Biochemist: This site on an HPr domain-containing protein from unclassified Candidatus Omnitrophota sets greasy helical side chains beside charged strands and loops. How does a nanobody cover the one while satisfying the other?

The target sequence is MKVKKKMRVRAKLGLHARPAAMFVEAANKFISKIRVRKDDLVVDGKSILNILMLGVECGDEILVEAEGEDAHQAVETLQEIVDKEDV

The starting nanobody is DVQLVESGGGLVHPGGSLRLSCAASGRGVNFPLMGWFRQAPGKDREFVAAITRNGRKTYYADSVQGRFTISRDNDKNSVYLQMNSLKPEDTAVYYCAALKLTKIGGEYELKEYWGRGTQVTVSS

Predicted structure:
């Protein structure tokens, strides 16, 4: 099962510091492989170093791809994290 | 072929300090991001700190903010972690990590390299 969804990051810090840690922690709870795309860079969504290197700021759009038996649940959970403004 | 070798671990009293070093060798060691992780017995590996190639951005886990300082010497292909005000809960094996950018089919992907770790023990 493969699910792809565009997400606009609402967290004031983008995917840096605590929001990045929250994203990666959540991603690691799922069996699905998680990839995150911004511009021409594709990173492992389960790796904090990968997410930090992606350089996602507030207001940026990313493509989250999940592949596995829990892909829908993974994308839904990650969407909730990216939607938080005050993290 | 990339190798990361950590050093500087040891036994230290609470409140003490240690400085960890990680030297990178091999092909393509100009890493856009390097960092430190740690793993205590029975726990998952956790992020400690990271630094960009030009040193302009640093990242720290909440548990070490204000006590640890990451720095980098690109001439020596090395990253350092100055650990001050050490606590028993800082006891762990500390791993160096580096990212290498790889282009595959018009997209950039990241490869992670890891060291073998160095033990830090904070105990009375």

Structural biologist: Every structure and every verdict on binding here comes from computation, not measurement. Numbering runs sequentially along each chain, with no antibody scheme. Mutations are always in the nanobody, and each mutant is compared with the baseline, the best design so far.

Biochemist: What does A50L/Y59F/A97G/G106S do?

Structural biologist: It gives a predicted loss, with no reliable pose. In the baseline, CDR2 Tyr59 rests on target His16 and Leu52, Ala50 and Ala97 graze target Leu49, and Gly106 has no steady partner. The larger Leu50 may crowd the helix, but no single mutation can be blamed.

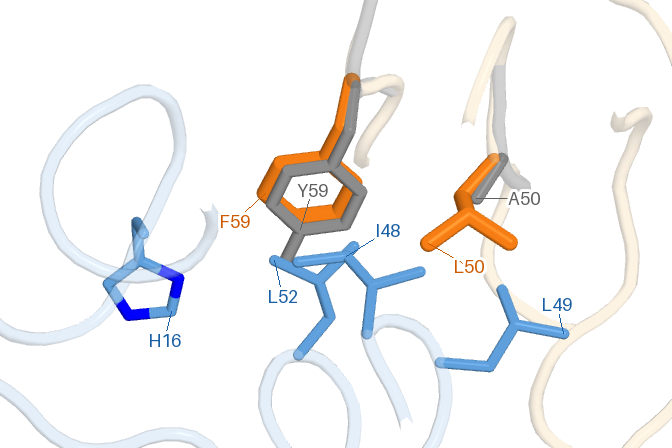
Y59F and A50L laid onto the earlier pose near target His16, Ile48, Leu49 and Leu52, with old side chains gray, new ones orange and target residues blue. Only one of the repeated predictions is pictured each time, with dashes for its possible hydrogen bonds; the description keeps to bonds found in a majority of the models.

Biochemist: And Y59E?

Structural biologist: A predicted gain, so it becomes the baseline. Glu59 keeps the packing on target His16 and Leu52 and adds a hydrogen bond to the backbone of target Ala17, which framework Phe47 now also touches. A carboxylate suits an exposed backbone amide, which probably explains the benefit.

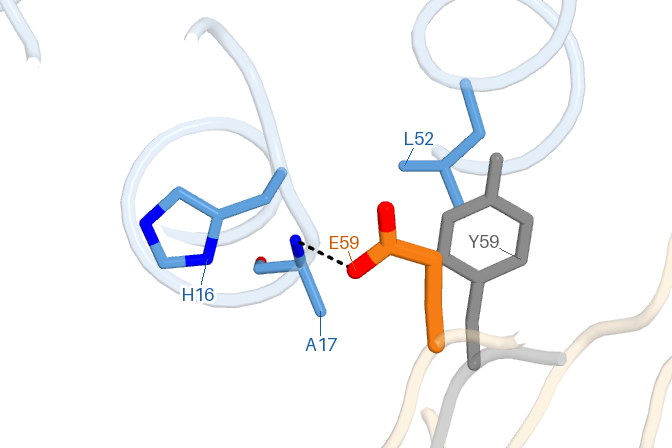
Y59E with target His16, Ala17 and Leu52.

Biochemist: What about Y108R, in CDR3?

Structural biologist: That brings a large predicted gain and is carried forward. Tyr108 touches the target in the starting design but has no steady contact in the current baseline. Arg108 forms backbone-to-backbone hydrogen bonds with target Asp40 and Val42, packs against Asp40 and Leu41, and makes a salt bridge to Asp40. The charge pair plausibly holds the loop against the strand edge.

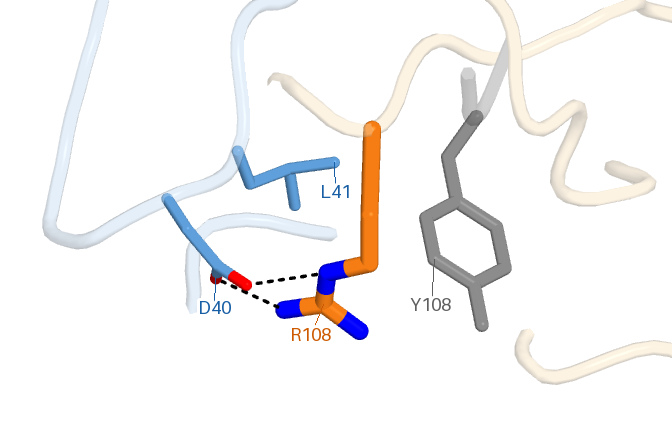
Y108R with target Asp40 and Leu41.

Biochemist: How does L33A/N54D/K57T/E59Y fare?

Structural biologist: The predicted loss is large. CDR1 Leu33 covers target Leu49, Leu52 and Met53, whereas alanine reaches only Met53. Tyr59 gives up target His16 and Ala17, hydrogen bond included, and the nanobody's Phe47 and Leu110 each lose a contact. Positions 54 and 57 hardly engage either way, so I suspect the other two mutations.

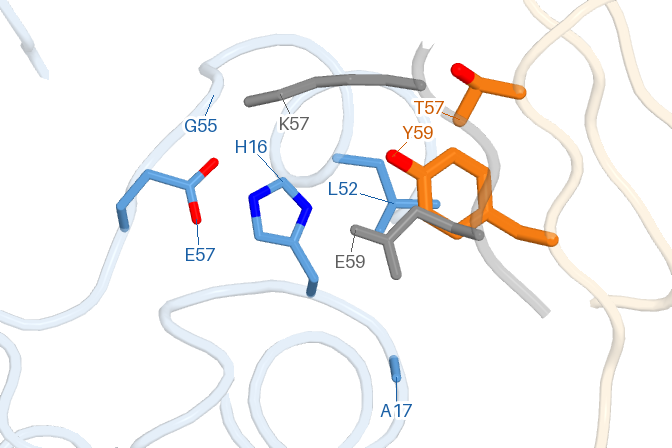
E59Y and K57T with target His16, Ala17, Leu52, Gly55 and Glu57.

Biochemist: And P32A/G55R/E59Y/E109V?

Structural biologist: Also a large predicted loss. Tyr59 again lacks the bond to target Ala17, and Val109 cannot keep the glutamate's salt bridge to target Arg35. Ala32 still meets target Met53, but its neighbour Leu33 no longer does, while Arg55 finds no partner. The blame can't be apportioned.

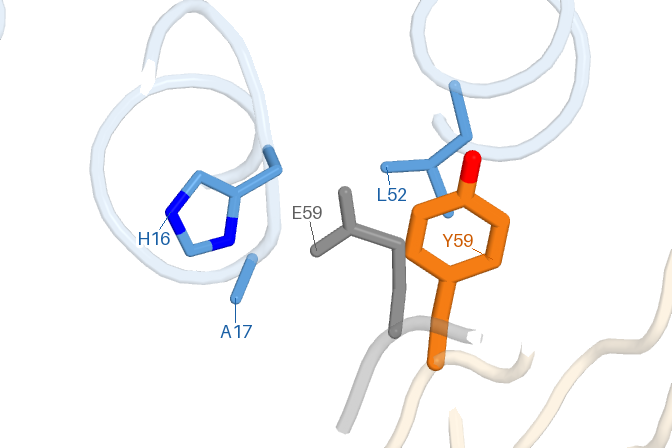
E59Y with target His16, Ala17 and Leu52.

Biochemist: What happens with T52R, in CDR2?

Structural biologist: Predicted binding is essentially unchanged, and the baseline stays. Thr52 has no steady contact, while arginine packs on target Met53 and hydrogen-bonds to the backbone of target Leu52 and Met53. The cost of ordering and desolvating a long side chain may cancel those additions.

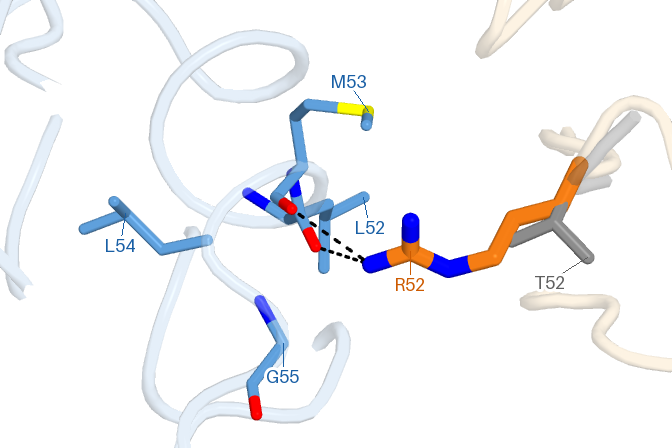
T52R with target Leu52, Met53, Leu54 and Gly55.

Biochemist: What about P32D, in CDR1?

Structural biologist: It causes a large predicted loss. Both proline and aspartate lie against target Met53, so the contacts don't explain it. A charge may sit poorly beside methionine, or the loop may need proline's rigidity.

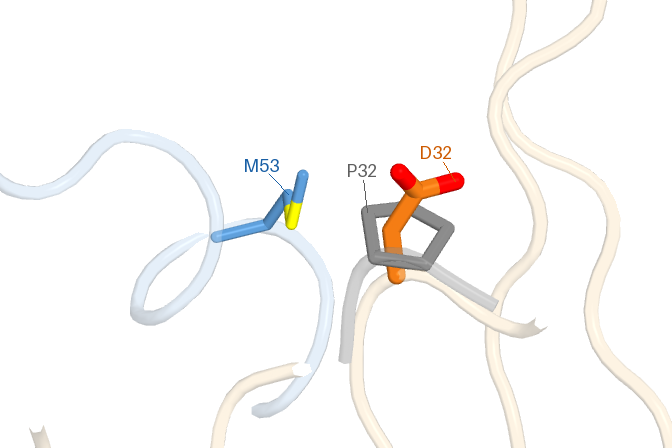
P32D with target Met53.

Biochemist: And the uncharged P32S?

Structural biologist: The predicted loss is large here too, so charge cannot be the whole story. Serine still touches target Met53, but the salt bridge from framework Asp62 to target Arg18 disappears. I infer that proline's nonpolar, rigid ring helps seat the nanobody in a way neither replacement does.

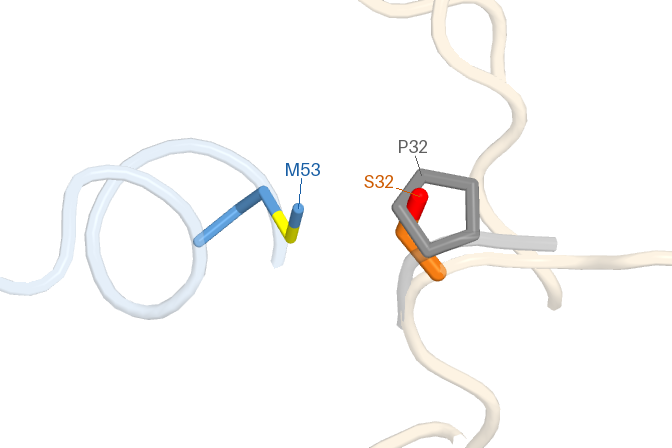
P32S with target Met53.

Biochemist: How about L33M/T52R/R56I/L101A?

Structural biologist: This is a predicted gain, and all four mutations enter the baseline. Met33 covers target Leu49, Leu52 and Met53 just as leucine does, and Arg52 again bonds to the target backbone. Position 56 stays out of contact, and Ala101 drops a glancing touch on target Leu41. Since T52R alone is neutral, the others probably contribute, but the contacts don't show how.

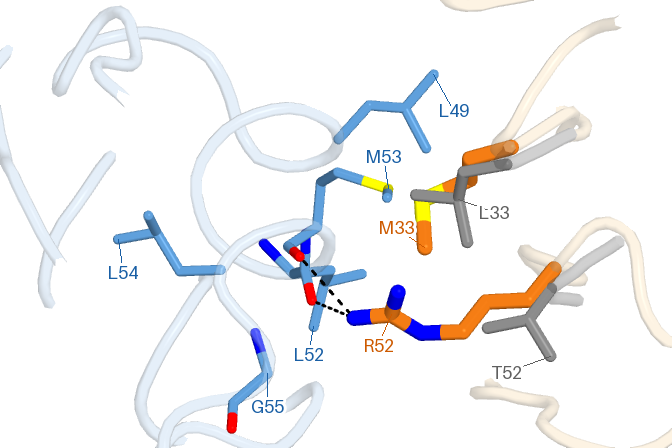
L33M and T52R with target Leu49, Leu52, Met53, Leu54 and Gly55.

Biochemist: What does E109V do by itself?

Structural biologist: It makes no real predicted difference and isn't kept. CDR3 Glu109 pairs with target Arg35 and packs on target Val42, while valine only brushes Val42. That salt bridge seems dispensable, perhaps because water competes for both charges.

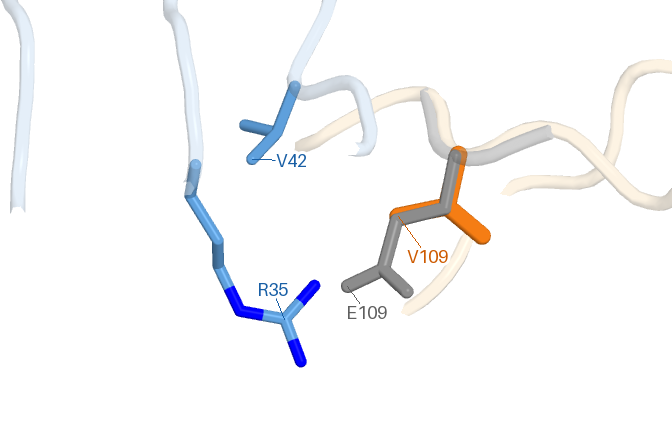
E109V with target Arg35 and Val42.

Biochemist: And L99A, also in CDR3?

Structural biologist: A large predicted loss follows. Leu99 spans target Leu49 and Met53, but alanine reaches only Leu49. Framework Phe37 also lets go of target Leu49, and Arg52 of target Met53, which a new touch between Glu59 and target Ala17 doesn't offset. The leucine appears to support the hydrophobic packing around it.

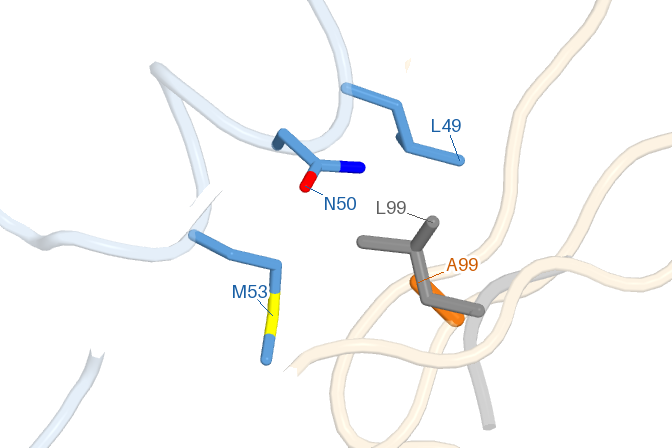
L99A with target Leu49, Asn50 and Met53.

Biochemist: What comes of P32I/M33V/E59L/L110E?

Structural biologist: A large predicted loss, and no trustworthy pose to inspect. In the baseline, CDR3 Leu110 nestles among target Leu41, Val43, Asn50 and Met53, a mostly nonpolar spot for a glutamate. Leu59 has no side-chain acceptor for target Ala17, and both CDR1 residues facing target Met53 change. Any of these could matter.

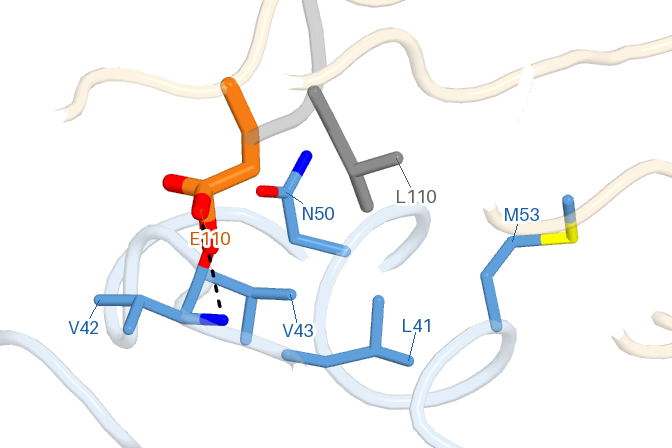
L110E with target Leu41, Val42, Val43, Asn50 and Met53.

Biochemist: And L110I?

Structural biologist: The outcome is a predicted loss. Isoleucine keeps target Leu41, Asn50 and Met53 but misses Val43. It is the same size as leucine, so its branch next to the backbone may be what fits poorly.

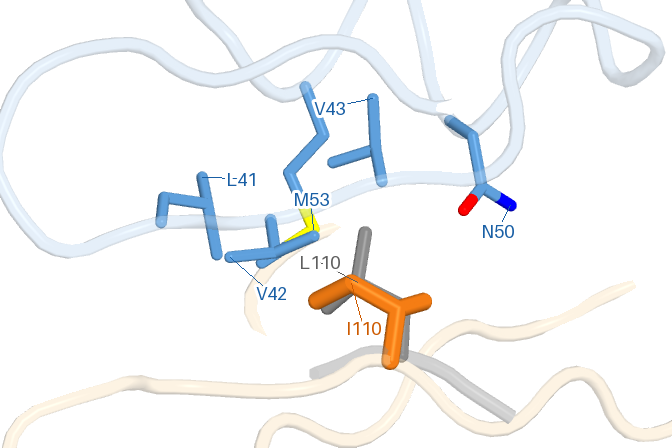
L110I with target Leu41, Val42, Val43, Asn50 and Met53.

Biochemist: What about E112S?

Structural biologist: That too is a predicted loss. CDR3 Glu112 hydrogen-bonds to target Ser47 and Asn50, which serine only skims. It is probably too short to satisfy these polar groups beside the hydrophobic patch.

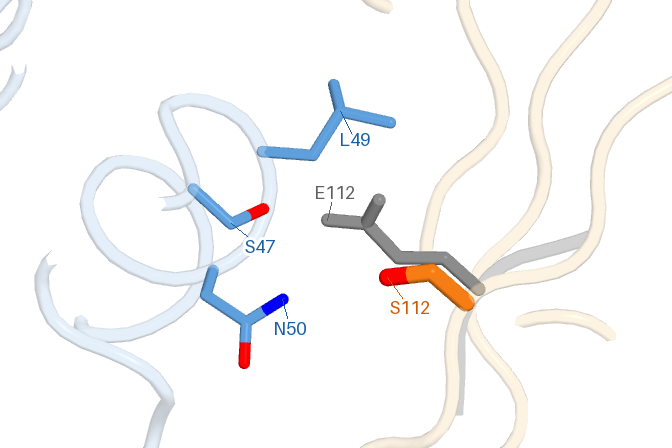
E112S with target Ser47, Leu49 and Asn50.

Biochemist: How does P32G/R52Y/E59D/L99I compare?

Structural biologist: It shows a large predicted loss. Gly32 scarcely reaches target Met53, Ile99 loses it, and Tyr52 engages only target Leu52. Glu109 also parts from target Arg35. Asp59 preserves the bond to target Ala17, so the uncovering of Met53 is the likelier cause, though nothing isolates it.

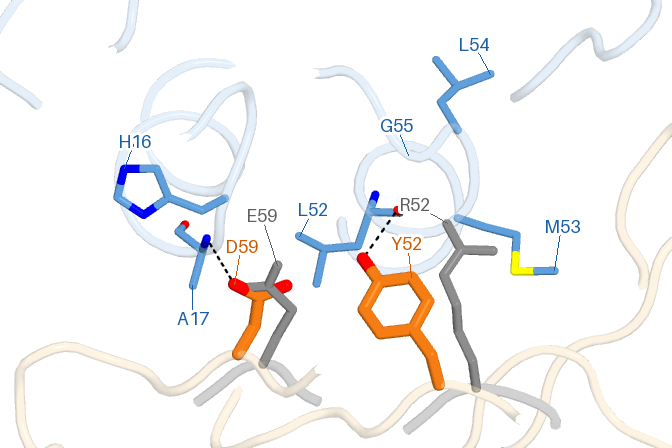
E59D and R52Y with target His16, Ala17, Leu52, Met53, Leu54 and Gly55.

Biochemist: And L99I/G106P/E107P/L110D?

Structural biologist: The predicted loss is large, and the pose shifts. Ile99 does reach target Leu49, Asn50 and Met53 here, but Pro106, Pro107 and Asp110 have no steady contacts. The salt bridge from Glu107 to target Arg37 is gone, and Arg108 releases target Asp40. The prolines and the new charge may together peel CDR3 off the strand.

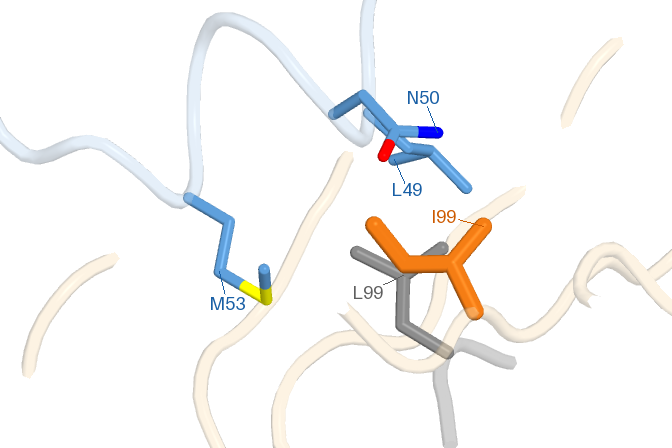
L99I with target Leu49, Asn50 and Met53.

Biochemist: What does R52K change?

Structural biologist: Predicted binding stays about level, so arginine remains. Lysine keeps the packing and backbone hydrogen bond at target Met53 but drops the bond to target Leu52, which seems to count for little.

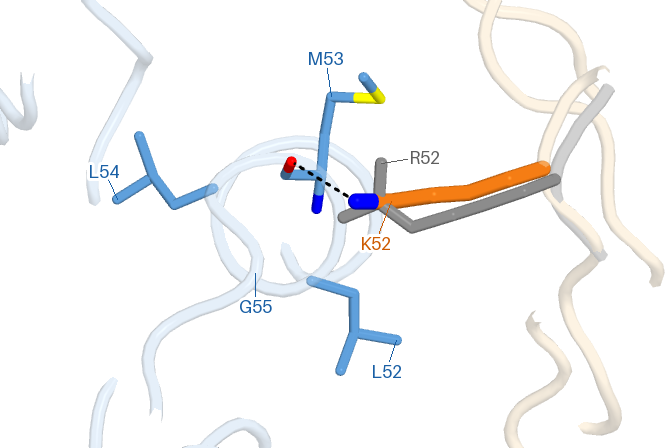
R52K with target Leu52, Met53, Leu54 and Gly55.

Biochemist: And L110M?

Structural biologist: Neither a predicted gain nor a loss, and leucine stays. Methionine holds target Leu41 and Met53 without Val43 or Asn50, so missing Val43 cannot alone explain the isoleucine result. A flexible chain, unbranched near the backbone, may simply settle in more easily.

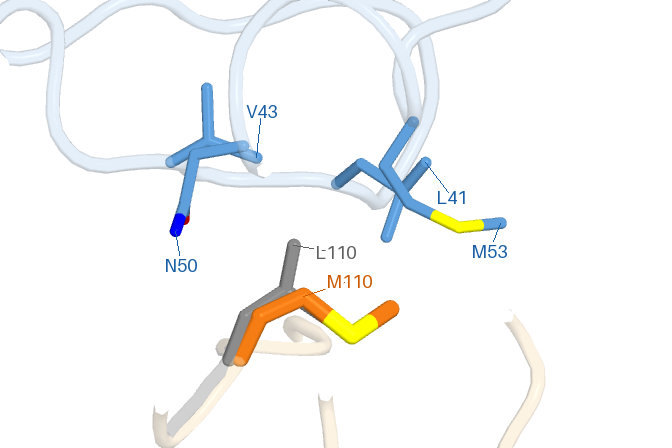
L110M with target Leu41, Val43, Asn50 and Met53.

Biochemist: What about L99D/G106R/R108Y/L110W?

Structural biologist: It comes out as a large predicted loss. Asp99 trades target Met53 for hydrogen bonds to target Asn50, which Glu112 stops bonding to. Tyr108 keeps only target Leu41, losing the salt bridge and backbone pairing. Trp110 misses that leucine, and Arg106 touches nothing steadily. Reversing Y108R probably hurts, though the others may too.

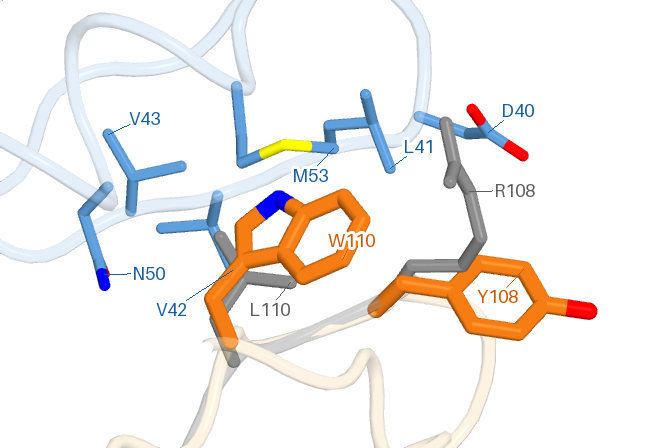
L110W and R108Y with target Asp40, Leu41, Val42, Val43, Asn50 and Met53.

Biochemist: Which design is best overall?

Structural biologist: The one carrying L33M/T52R/R56I/Y59E/L101A/Y108R, a large predicted gain over the start, with a confidently modelled interface.

Its sequence is DVQLVESGGGLVHPGGSLRLSCAASGRGVNFPMMGWFRQAPGKDREFVAAIRRNGIKTEYADSVQGRFTISRDNDKNSVYLQMNSLKPEDTAVYYCAALKATKIGGERELKEYWGRGTQVTVSS

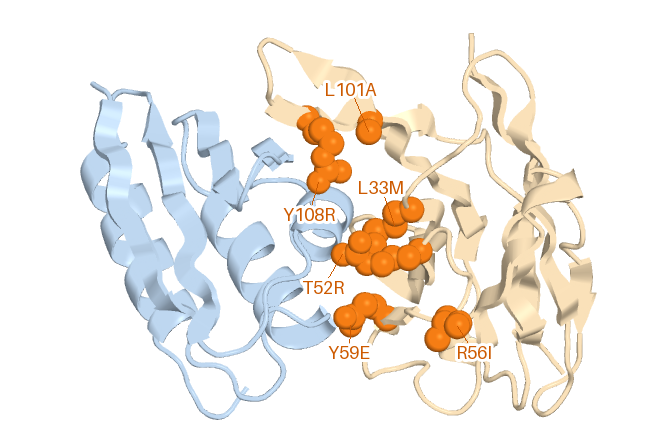
The whole final complex, with the target pale blue, the nanobody pale orange and side chains that differ from the start as orange spheres.

Biochemist: So what does this target want from a binder?

Structural biologist: The predictions favor close nonpolar cover over target Ile48, Leu49, Leu52 and Met53. The nanobody supplies it with Pro32, methionine or leucine at 33, Phe37, Phe47 and Leu99, while leucine or methionine at 110 bridges target Leu41 and Met53.

Around that core, they favor well-placed polar partners: Glu59 for the backbone of target Ala17, Arg108 for target Asp40 and the adjoining strand edge, and Glu112 for target Ser47 and Asn50. Positions 52 and 109 are more tolerant, so an extra hydrogen bond or salt bridge need not improve predicted binding.

Avoid swapping Pro32 for a small polar residue, trimming Leu99 or Glu112, or putting isoleucine at 110. Acids at 99 or 110 and prolines at 106 and 107 also look unfavorable, though that evidence comes only from combined mutations.